The target was the SCP-like extracellular protein of Dethiobacter alkaliphilus.

Target sequence: MRELINGERRQAGLPPVLLDEALCELAALKAKDMRDNGYFGHRSDGLGTMPELVEASLGSCSRIGENLAMNFPDESSVHRAWMSSAMHRKNILDEGYQRFGFSWVEMGEKGRIYVQVFTGEQ

Starting nanobody, numbered sequentially along the chain: QVQLVESGGGLVQAGGSLRLSCVVSGSLAGVIEAGWYRQAPGKQRELVAAIDTSDNTEYVDSVKGRFTISKDNAKKTVYLQMNSLKPEDTADYFCNLTISTDTVYRVWGQGTQVTVSS

Structure prediction before any mutation:
């Protein structure tokens, strides 16, 4: 995932985003929450939104983005789909982000749920 | 509630042709791509062909020049024309749509079996 994101950013003339282990843990928490509670979306009854979760766990950030995907077989297909979606592509190519996290969880026959988080400072 | 139903699979001799159809029920709102994947026994599901809303296409190298993806938005149908079939094309073929809203997800059909005999 890091190579895919930073390949796109390099082609767009943007600095790379840094993989952040704490953001990967929050992405994993969100992915497991969606699997275990049977929903797919930005809002969790238990966790709130990703901006709220990041603020509660890591302190305030000025910019937070979340890309979600479901029922894709691999990271390459997810990345291609996010880049083909104007809203999700905007997060990947946002010059205001410096860090990212990524995780996925297996959903049996339906494939995987993927969570990609970006954070940045002003 | 988008549902996909594939048809047109079957048994065919090497060098033959088949046309797969995928009928979409429900709204096409948010669809950014339609595609065909295939899965042979014991292998991972692989991309065969994809087409986006601007009619840009992509094919796996092994089918280029032999297979053609197309769509008919009025009939809500995605097609795969398969020419010059080879035994290695034997697989279950799955139609999919990629839908983008505030999230991105795929909807898959049940699949249609294509068997190419030598």
């Amino acid at each position: 995932m890091r190579e895919l994101i930073n390949g796109e950013r390099r082609q767009a003339g943007l600095p790379p985003v840094l993989l952040d282990e704490a953001l990967c843990e929050l992405a994993a928490l969100k992915a497991k929450d969606m699997r275990d509670n049977g929903y797919f979306g930005h809002r969790s009854d238990g966790l709130g939104t990703m901006p709220e979760l990041v603020e509660a766990s890591l302190g305030s950030c000025s910019r937070i983005g979340e890309n979600l995907a479901m029922n894709f077989p691999d990271e390459s297909s997810v990345h291609r789909a996010w880049m083909s979606s104007a809203m999700h592509r905007k997060n990947i190519l946002d010059e205001g982000y410096q860090r990212f996290g990524f995780s996925w969880v297996e959903m049996g026959e339906k494939g995987r749920i993927y969570v990609q988080v970006f954070t940045g400072e002003q | 509630q988008v549902q996909l139903v594939e048809s047109g699979g079957g048994l065919v001799q090497a060098g033959g042709s088949l046309r797969l159809s995928c009928v979409v029920s429900g709204s096409l709102a948010g669809v950014i791509e339609a595609g065909w994947y295939r899965q042979a026994p014991g292998k991972q599901r692989e991309l065969v062909a994809a087409i986006d809303t601007s009619d840009n296409t992509e094919y796996v190298d092994s089918v280029k020049g032999r297979f053609t993806i197309s769509k008919d938005n009025a009939k809500k149908t995605v097609y795969l024309q398969m020419n010059s079939l080879k035994p290695e094309d034997t697989a279950d073929y799955f139609c999919n749509l990629t839908i983008s809203t505030d999230t991105v997800y795929r909807v898959w059909g049940q699949g249609t079996q294509v068997t190419v005999s030598s």

Nothing was measured in the laboratory: all structures and outcomes were computed predictions.

## Variant 1: positions 58 and 102

The first variant changed the binder's Glu58 to Tyr and Asp102 to Tyr. Glu58, in CDR2, had formed a salt bridge with target Arg80, while Asp102, in CDR3, had rested against target His42. With both mutations included, the binder was predicted to underperform the starting sequence, which remained the working design. Tyr58 found no lasting partner. Tyr102 kept the backbone hydrogen bonds to target His42 and His88, but its packing moved to Met87. Either lost interaction could have contributed.

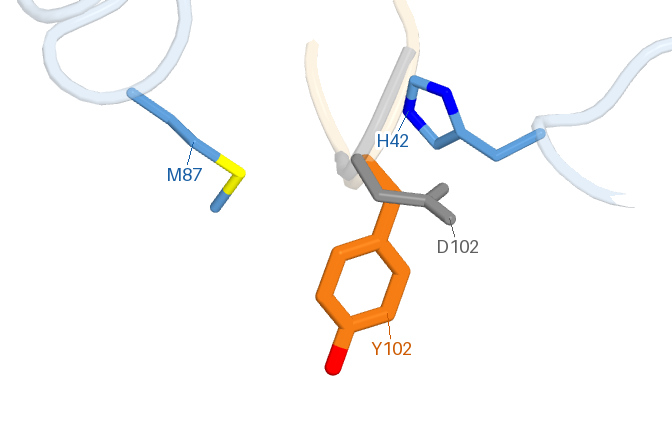
Asp102 to Tyr, with the old side chain gray, the new one orange, and target His42 and Met87 blue. These views use one predicted model apiece and draw its polar contacts as dashes; the discussion ignores those that don't recur across predictions.

## Variant 2: positions 98 and 102

Two CDR3 mutations followed, Thr98 to Leu and Asp102 to Met, at residues that had touched target Phe72 and His42, respectively. The modelled interface was likely worse than that of the working design. Leu98 additionally reached target Ala81 and Met102 preserved the aspartate's contacts, but binder Arg106 stopped packing against target Asn71. These small shifts did not clearly explain the decline.

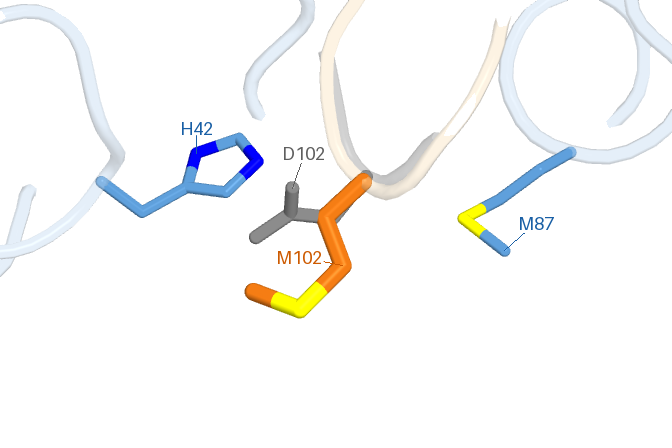
Asp102 to Met, beside target His42 and Met87.

## Variant 3: positions 103 and 105

Also in CDR3, Thr103 to Ile was combined with Tyr105 to Ser. The threonine had lain against target Phe40 and Leu68, and the tyrosine against Phe40 and Met70. Once these were introduced, the nanobody became a weaker predicted binder. Ile103 kept the same partners, but Ser105 reached only Met70, and binder Thr98 lost target Phe72. Removing the aromatic ring may have thinned the packing, although the bulkier isoleucine could also have mattered.

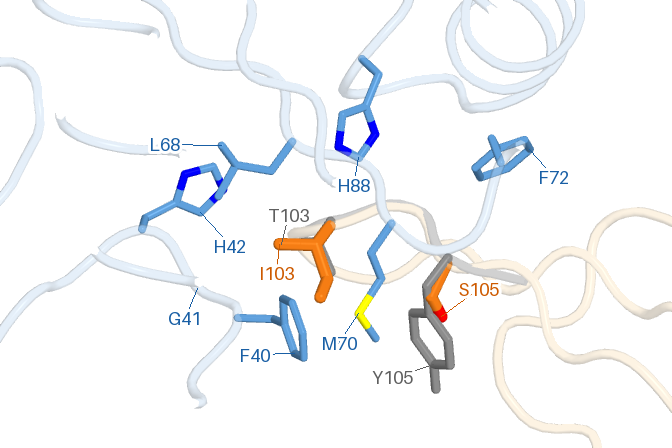
Thr103 to Ile and Tyr105 to Ser, among target Phe40, Leu68, Met70 and Phe72.

## Variant 4: positions 103 and 106

Thr103 to Val, beside target Phe40 and Leu68, was paired with Arg106 to Thr. The CDR3 arginine had packed against target Asn71 and Phe72, with its backbone hydrogen-bonded to Met70 and Asn71. The complex was predicted to be tighter, and this variant became the working design.

Both new residues kept the existing contacts, while binder Ile32 gained target Ser85 and binder Leu47 gained target Arg80. Valine has threonine's shape without its hydroxyl, which plausibly suited the two hydrophobic neighbours. A shorter residue at 106 may also have let the binder settle closer.

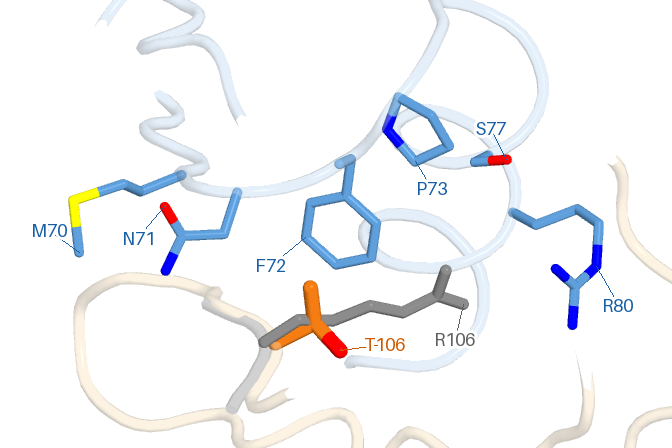
Arg106 to Thr, near target Met70, Asn71, Phe72 and Pro73.

## Variant 5: positions 33 and 106

The next mutations were Glu33 to Ser and Thr106 to Ser. Glu33, in CDR1, had formed a salt bridge with target Arg80, and Thr106 had touched target Asn71 and Phe72. With this pair included, the binder was expected to outbind the working design, and both mutations were carried forward. Ser33 had no stable target contact, and Ser106 kept its backbone bonds while packing against Phe72 alone. No new contact explained the gain, though smaller side chains may have eased the fit.

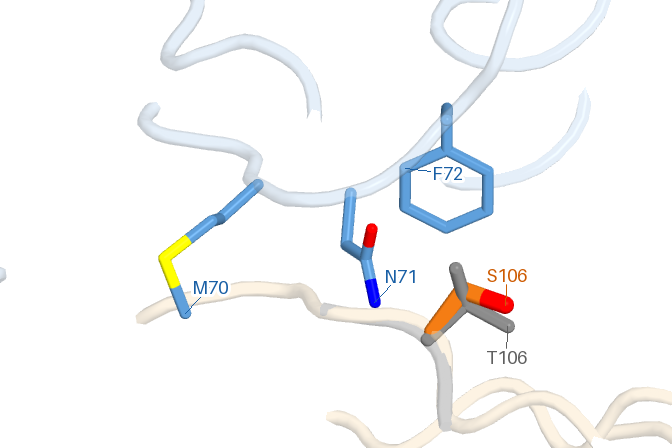
Thr106 to Ser, alongside target Met70, Asn71 and Phe72.

## Variant 6: positions 98 and 104

Thr98 to Ala was tried with Val104 to Leu. Thr98 had contacted target Phe72 and Ala81. Val104, in CDR3, had nestled among target Phe72, Ala81, Trp82 and His88, pairing its backbone with the target strand at Leu68 and Met70. The computed interface was likely poorer than the working design's.

Ala98 lost Ala81, and Leu104 exchanged His88 for target Ala69. Binder Ser106 gained a hydrogen bond to the backbone of target Asn71, but binder Asp102 lost its bond to His88. Leucine may have been too large for the pocket, displacing the neighbouring loop.

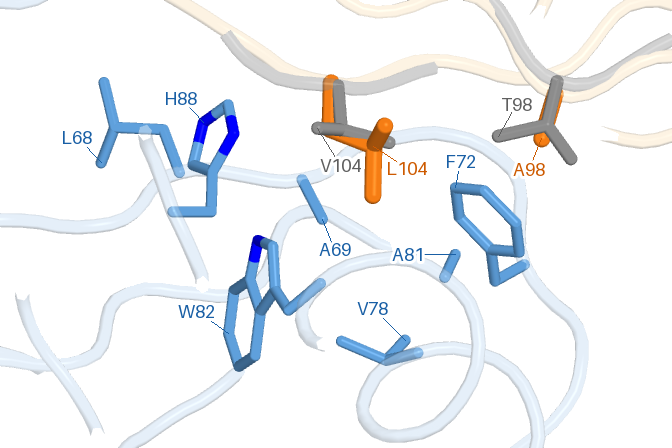
Val104 to Leu and Thr98 to Ala, among target Ala69, Phe72, Ala81, Trp82 and His88.

## Variant 7: positions 58 and 105

Glu58 to Val replaced the salt-bridge partner of target Arg80, and Tyr105 to Phe altered the ring lying against target Met70. The nanobody became neither a tighter nor a weaker binder in the prediction, and the working design was retained. Val58 only grazed Arg80, whereas Phe105 still met Met70. The binder's framework Tyr37 gained contact with target Ser77 and a hydrogen bond to Arg80, perhaps offsetting the missing salt bridge.

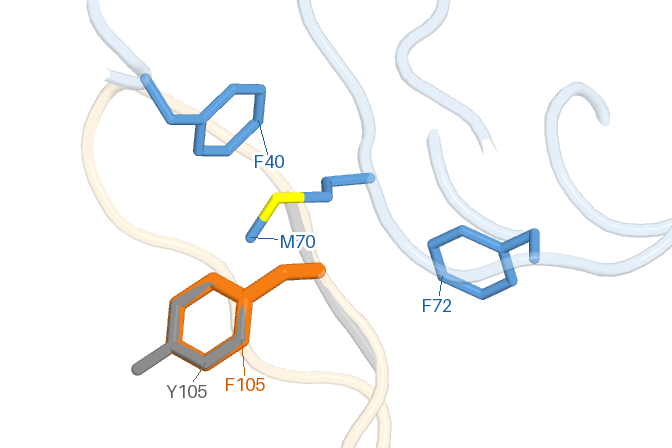
Tyr105 to Phe, near target Phe40, Met70 and Phe72.

## Variant 8: positions 58 and 101

Glu58 to Gln removed the charge facing target Arg80, while Thr101 to Leu changed a CDR3 residue that had only brushed target Met87 and His88. When both were introduced, the predicted complex was far weaker. Gln58 scarcely reached Arg80, and Leu101 remained peripheral. Losing the salt bridge may have contributed, but variant 7 had tolerated that loss, so the size of the decline went unexplained.

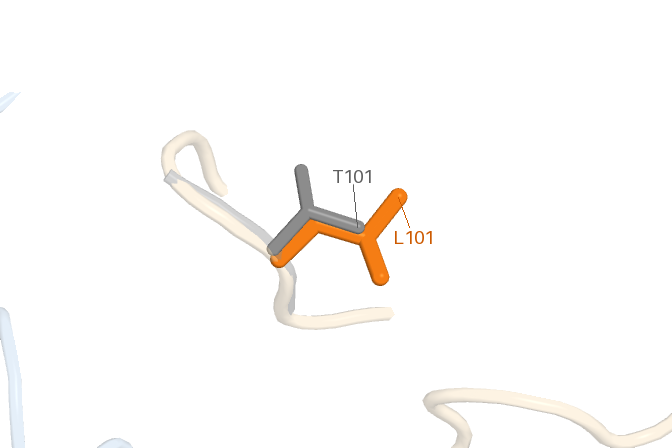
Thr101 to Leu, with no target residue near enough to be drawn.

## Variant 9: positions 98 and 103

This variant carried Thr98 to Ser and Val103 to Ile. The threonine had touched target Phe72 and Ala81, and the valine target Phe40 and Leu68. With these substitutions, the binder was predicted to fall short of the working design. Ser98 lost Ala81, which binder Ile32 now contacted, and Ile103 acquired no new partner. One methyl group fewer at 98, or one more at 103, may have disturbed a close fit.

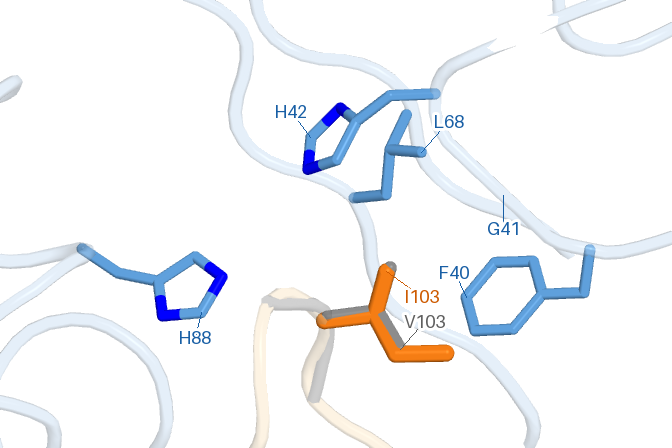
Val103 to Ile, beside target Phe40, His42 and Leu68.

## Variant 10: positions 100 and 106

Ser100 to Thr and Ser106 to Thr each added a methyl group in CDR3. Ser100 had hydrogen-bonded to target Ser85, and Ser106 had leaned on target Phe72. The predicted interface was likely inferior to that of the working design. The hydrogen bonds survived, and the threonines added packing against target Ser85 and Asn71, respectively. The extra contact may have reflected crowding by the branched side chains.

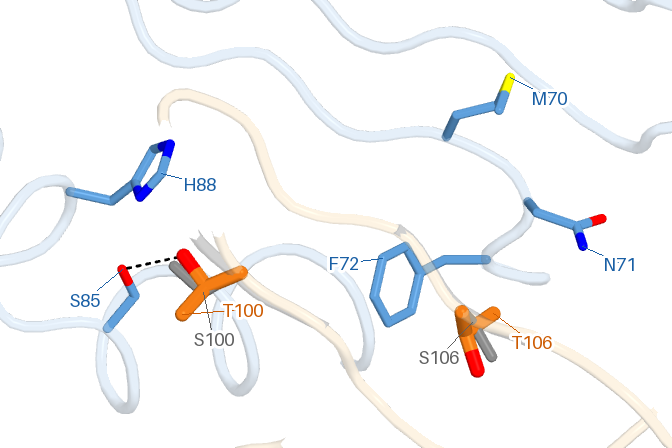
Ser106 to Thr and Ser100 to Thr, with target Asn71, Phe72 and Ser85.

## Variant 11: positions 32 and 104

Ile32 to Met was combined with Val104 to Met. Ile32, in CDR1, had covered target Ser84 and Ser85, while Val104 had occupied the pocket beside target Trp82. Once both were introduced, the nanobody became a much weaker predicted binder. Met32 hardly touched the serines, and binder Leu47 lost target Arg80. Met104 kept the pocket contacts and added target Ala69. Long, flexible methionines probably fitted one or both sites less well than compact, branched residues.

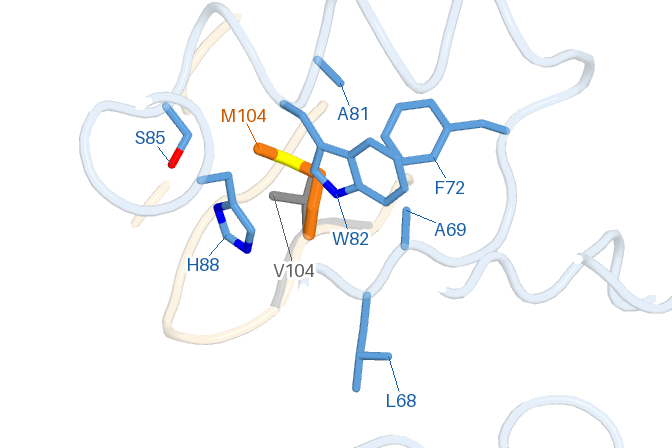
Val104 to Met, among target Ala69, Phe72, Ala81, Trp82 and His88.

## Variant 12: positions 103 and 106

Val103 to Ile, against target Phe40 and Leu68, was joined by Ser106 to Asn, against target Phe72. The modelled complex was far weaker. Ile103 retained its neighbours, and Asn106 added packing and a hydrogen bond with target Asn71. However, the binder's framework residues Tyr37 and Leu47 lost target Pro73 and Arg80, respectively, suggesting that a local gain came at the expense of the overall seating.

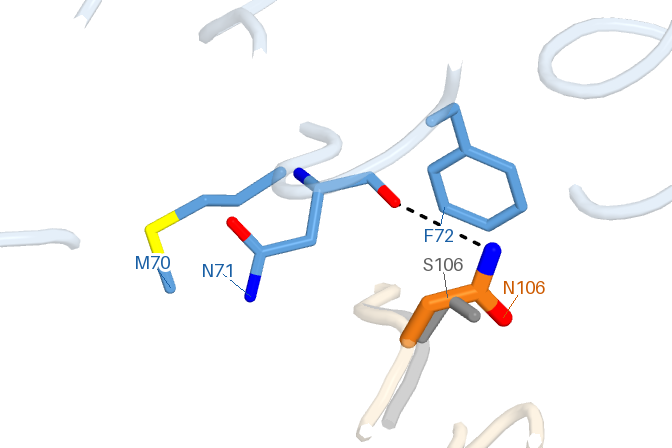
Ser106 to Asn, next to target Met70, Asn71 and Phe72.

## Variant 13: positions 100 and 102

Ser100 to Gln and Asp102 to Thr replaced the hydrogen-bond partner of target Ser85 and the residue lying against target His42. With this pair, the binder was expected to underperform the working design. Gln100 kept the bond and also packed against Ser85, while Thr102 retained only its backbone bonds. Binder Val104 gained target Ala69 but lost Phe72, Trp82 and His88, so the mutations may have shifted it within its pocket.

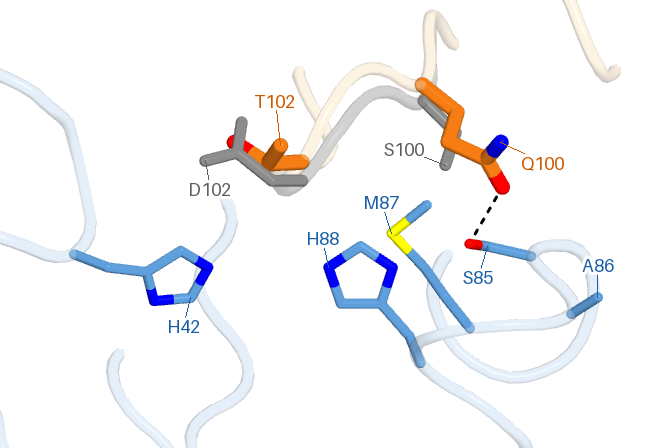
Asp102 to Thr and Ser100 to Gln, near target His42, Ser85 and His88.

## Variant 14: positions 103 and 106

Val103 to Ile was next paired with Ser106 to Val, at residues that had faced target Phe40 and Leu68, and target Phe72, respectively. The computed interface was likely far worse than the working design's. Local contacts persisted and Val106 added packing against target Asn71, but binder Leu47 again parted from target Arg80. Since polar asparagine and nonpolar valine fared alike alongside Ile103, bulk seemed a likelier cause than polarity.

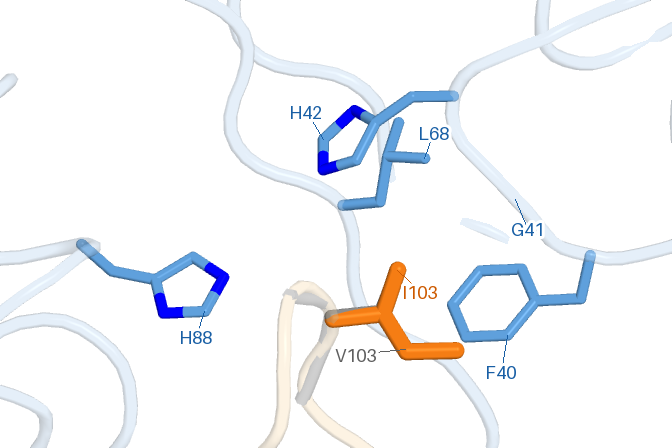
Val103 to Ile, with target Phe40, Gly41, His42, Leu68 and His88.

## Variant 15: positions 105 and 106

Tyr105 to Ile and Ser106 to Thr altered adjacent residues that had rested on target Met70 and Phe72, respectively. These made the nanobody a weaker binder in the prediction. Ile105 reached target Phe40 as well as Met70, and Thr106 added packing against target Asn71. The contacts offered no clear explanation, although two more branched side chains may have been hard to accommodate along the strand.

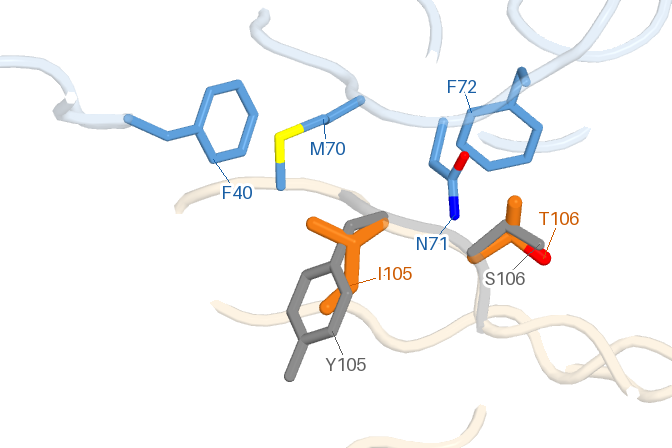
Ser106 to Thr and Tyr105 to Ile, beside target Phe40, Met70, Asn71 and Phe72.

## Variant 16: positions 102 and 104

Asp102 to Ser shortened the side chain against target His42, and Val104 to Ala the one among target Phe72, Ala81, Trp82 and His88. When both were introduced, the predicted complex was weaker. Each residue kept its backbone hydrogen bonds but lost all its packing, suggesting that backbone pairing needed the support of side chains large enough to reach the target.

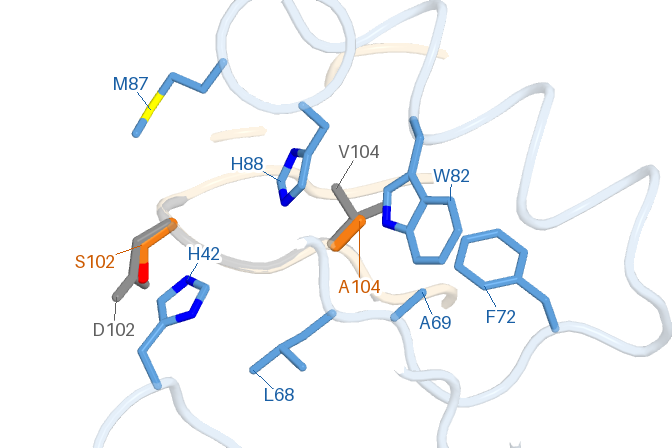
Val104 to Ala and Asp102 to Ser, with target His42, Phe72, Trp82 and His88.

## Variant 17: positions 100 and 106

Ser100 to Gly removed the hydroxyl bonded to target Ser85, while Ser106 to Tyr enlarged the residue against target Phe72. With both included, the binder was predicted to fall far below the working design. Gly100 held no persistent contact. Tyr106 spread across target Asn71, Phe72 and Pro73, while binder Tyr37, Leu47 and Thr98 lost target Pro73, Arg80 and Phe72, respectively. The ring may have pushed these residues away, and glycine may have loosened the loop.

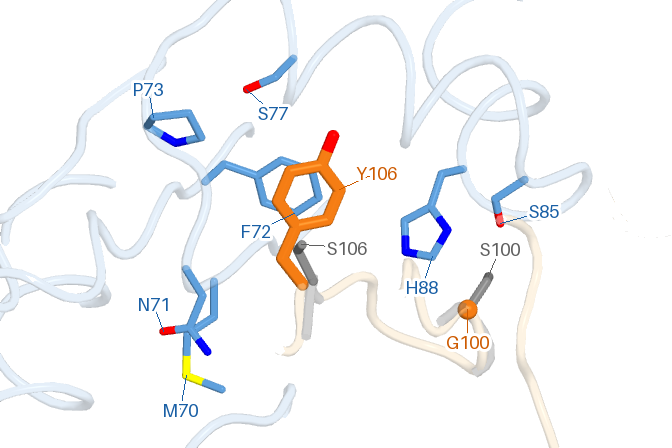
Ser106 to Tyr and Ser100 to Gly, near target Asn71, Phe72, Pro73 and Ser85.

## Variant 18: positions 103 and 106

Val103 to Thr and Ser106 to Arg restored two starting residues, where valine had touched target Phe40 and Leu68 and serine target Phe72. The modelled interface was likely worse than the working design's. Thr103 kept its partners and Arg106 regained packing against target Asn71, but binder Ile32, Tyr37 and Leu47 lost target Ser85, Pro73 and Arg80, respectively. This mirrored variant 4, supporting the inference that the pair influenced how the wider interface closed.

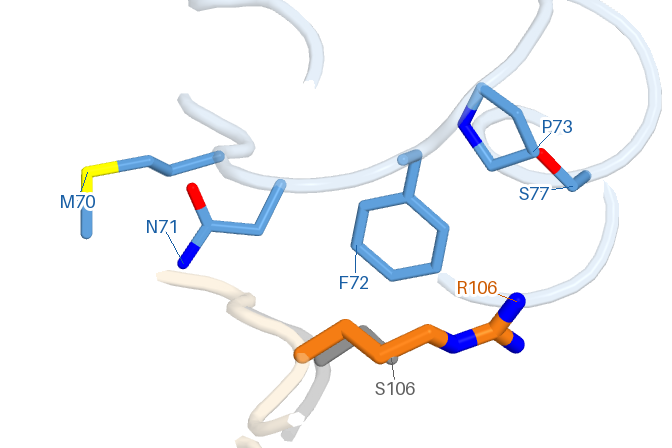
Ser106 to Arg, alongside target Asn71, Phe72, Pro73 and Ser77.

## Variant 19: positions 52 and 106

Asp52 to Asn changed a CDR2 residue without a stable target contact, and Ser106 to Ala removed the hydroxyl from the residue against target Phe72. Predicted binding became neither tighter nor weaker, so the working design stood. Asn52 remained unengaged. Ala106 kept the backbone bonds and packed against target Asn71 and Phe72, although binder Tyr37 lost target Pro73. Small size therefore seemed more important at 106 than the hydroxyl.

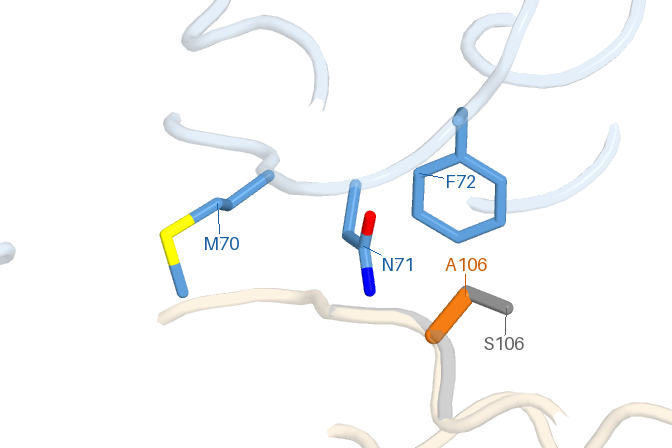
Ser106 to Ala, beside target Met70, Asn71 and Phe72.

## The resulting design and the target's preferences

The best design was variant 5, which differed from the start by Glu33 to Ser, Thr103 to Val and Arg106 to Ser. It was predicted to bind better than the starting nanobody, with a confidently modelled interface.

Final sequence: QVQLVESGGGLVQAGGSLRLSCVVSGSLAGVISAGWYRQAPGKQRELVAAIDTSDNTEYVDSVKGRFTISKDNAKKTVYLQMNSLKPEDTADYFCNLTISTDVVYSVWGQGTQVTVSS

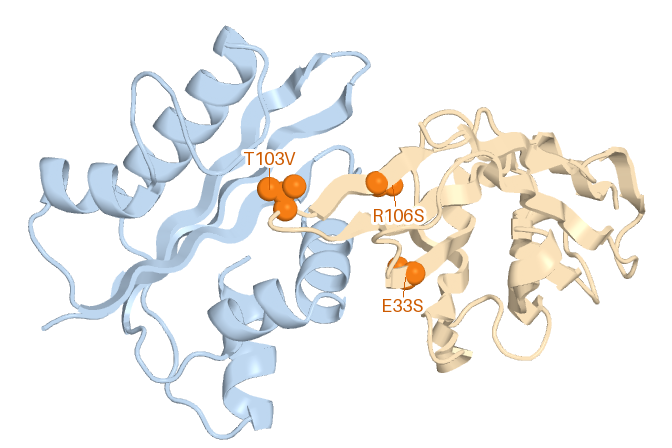
The whole final complex, with the target pale blue, the binder pale orange and the side chains that differ from the start as orange spheres.

The predictions favored an interface carried by CDR3, with the backbone of binder residues 104 and 106 paired to target Leu68 and Met70, and that of residue 102 bonded to target His42 and His88. The preferred binder side chains were valine at 103 against target Phe40 and Leu68, valine at 104 in the largely aromatic pocket, an aromatic ring at 105, and serine or alanine at 106. Binder Ile32, Thr98, Ser100 and Asp102 were best retained, while framework Tyr37, Leu47 and Trp108 added support around target Pro73 and Arg80. Salt bridges to Arg80 appeared dispensable in some combinations.

The predictions disfavored variants with anything larger than serine at 106, isoleucine at 103, or a larger or smaller residue at 104. Because mutations were tested in pairs, these individual preferences remained inferences. Overall, the models favored compact side chains that preserved the backbone pairing and the surrounding framework contacts over bulkier ones that added contacts only locally.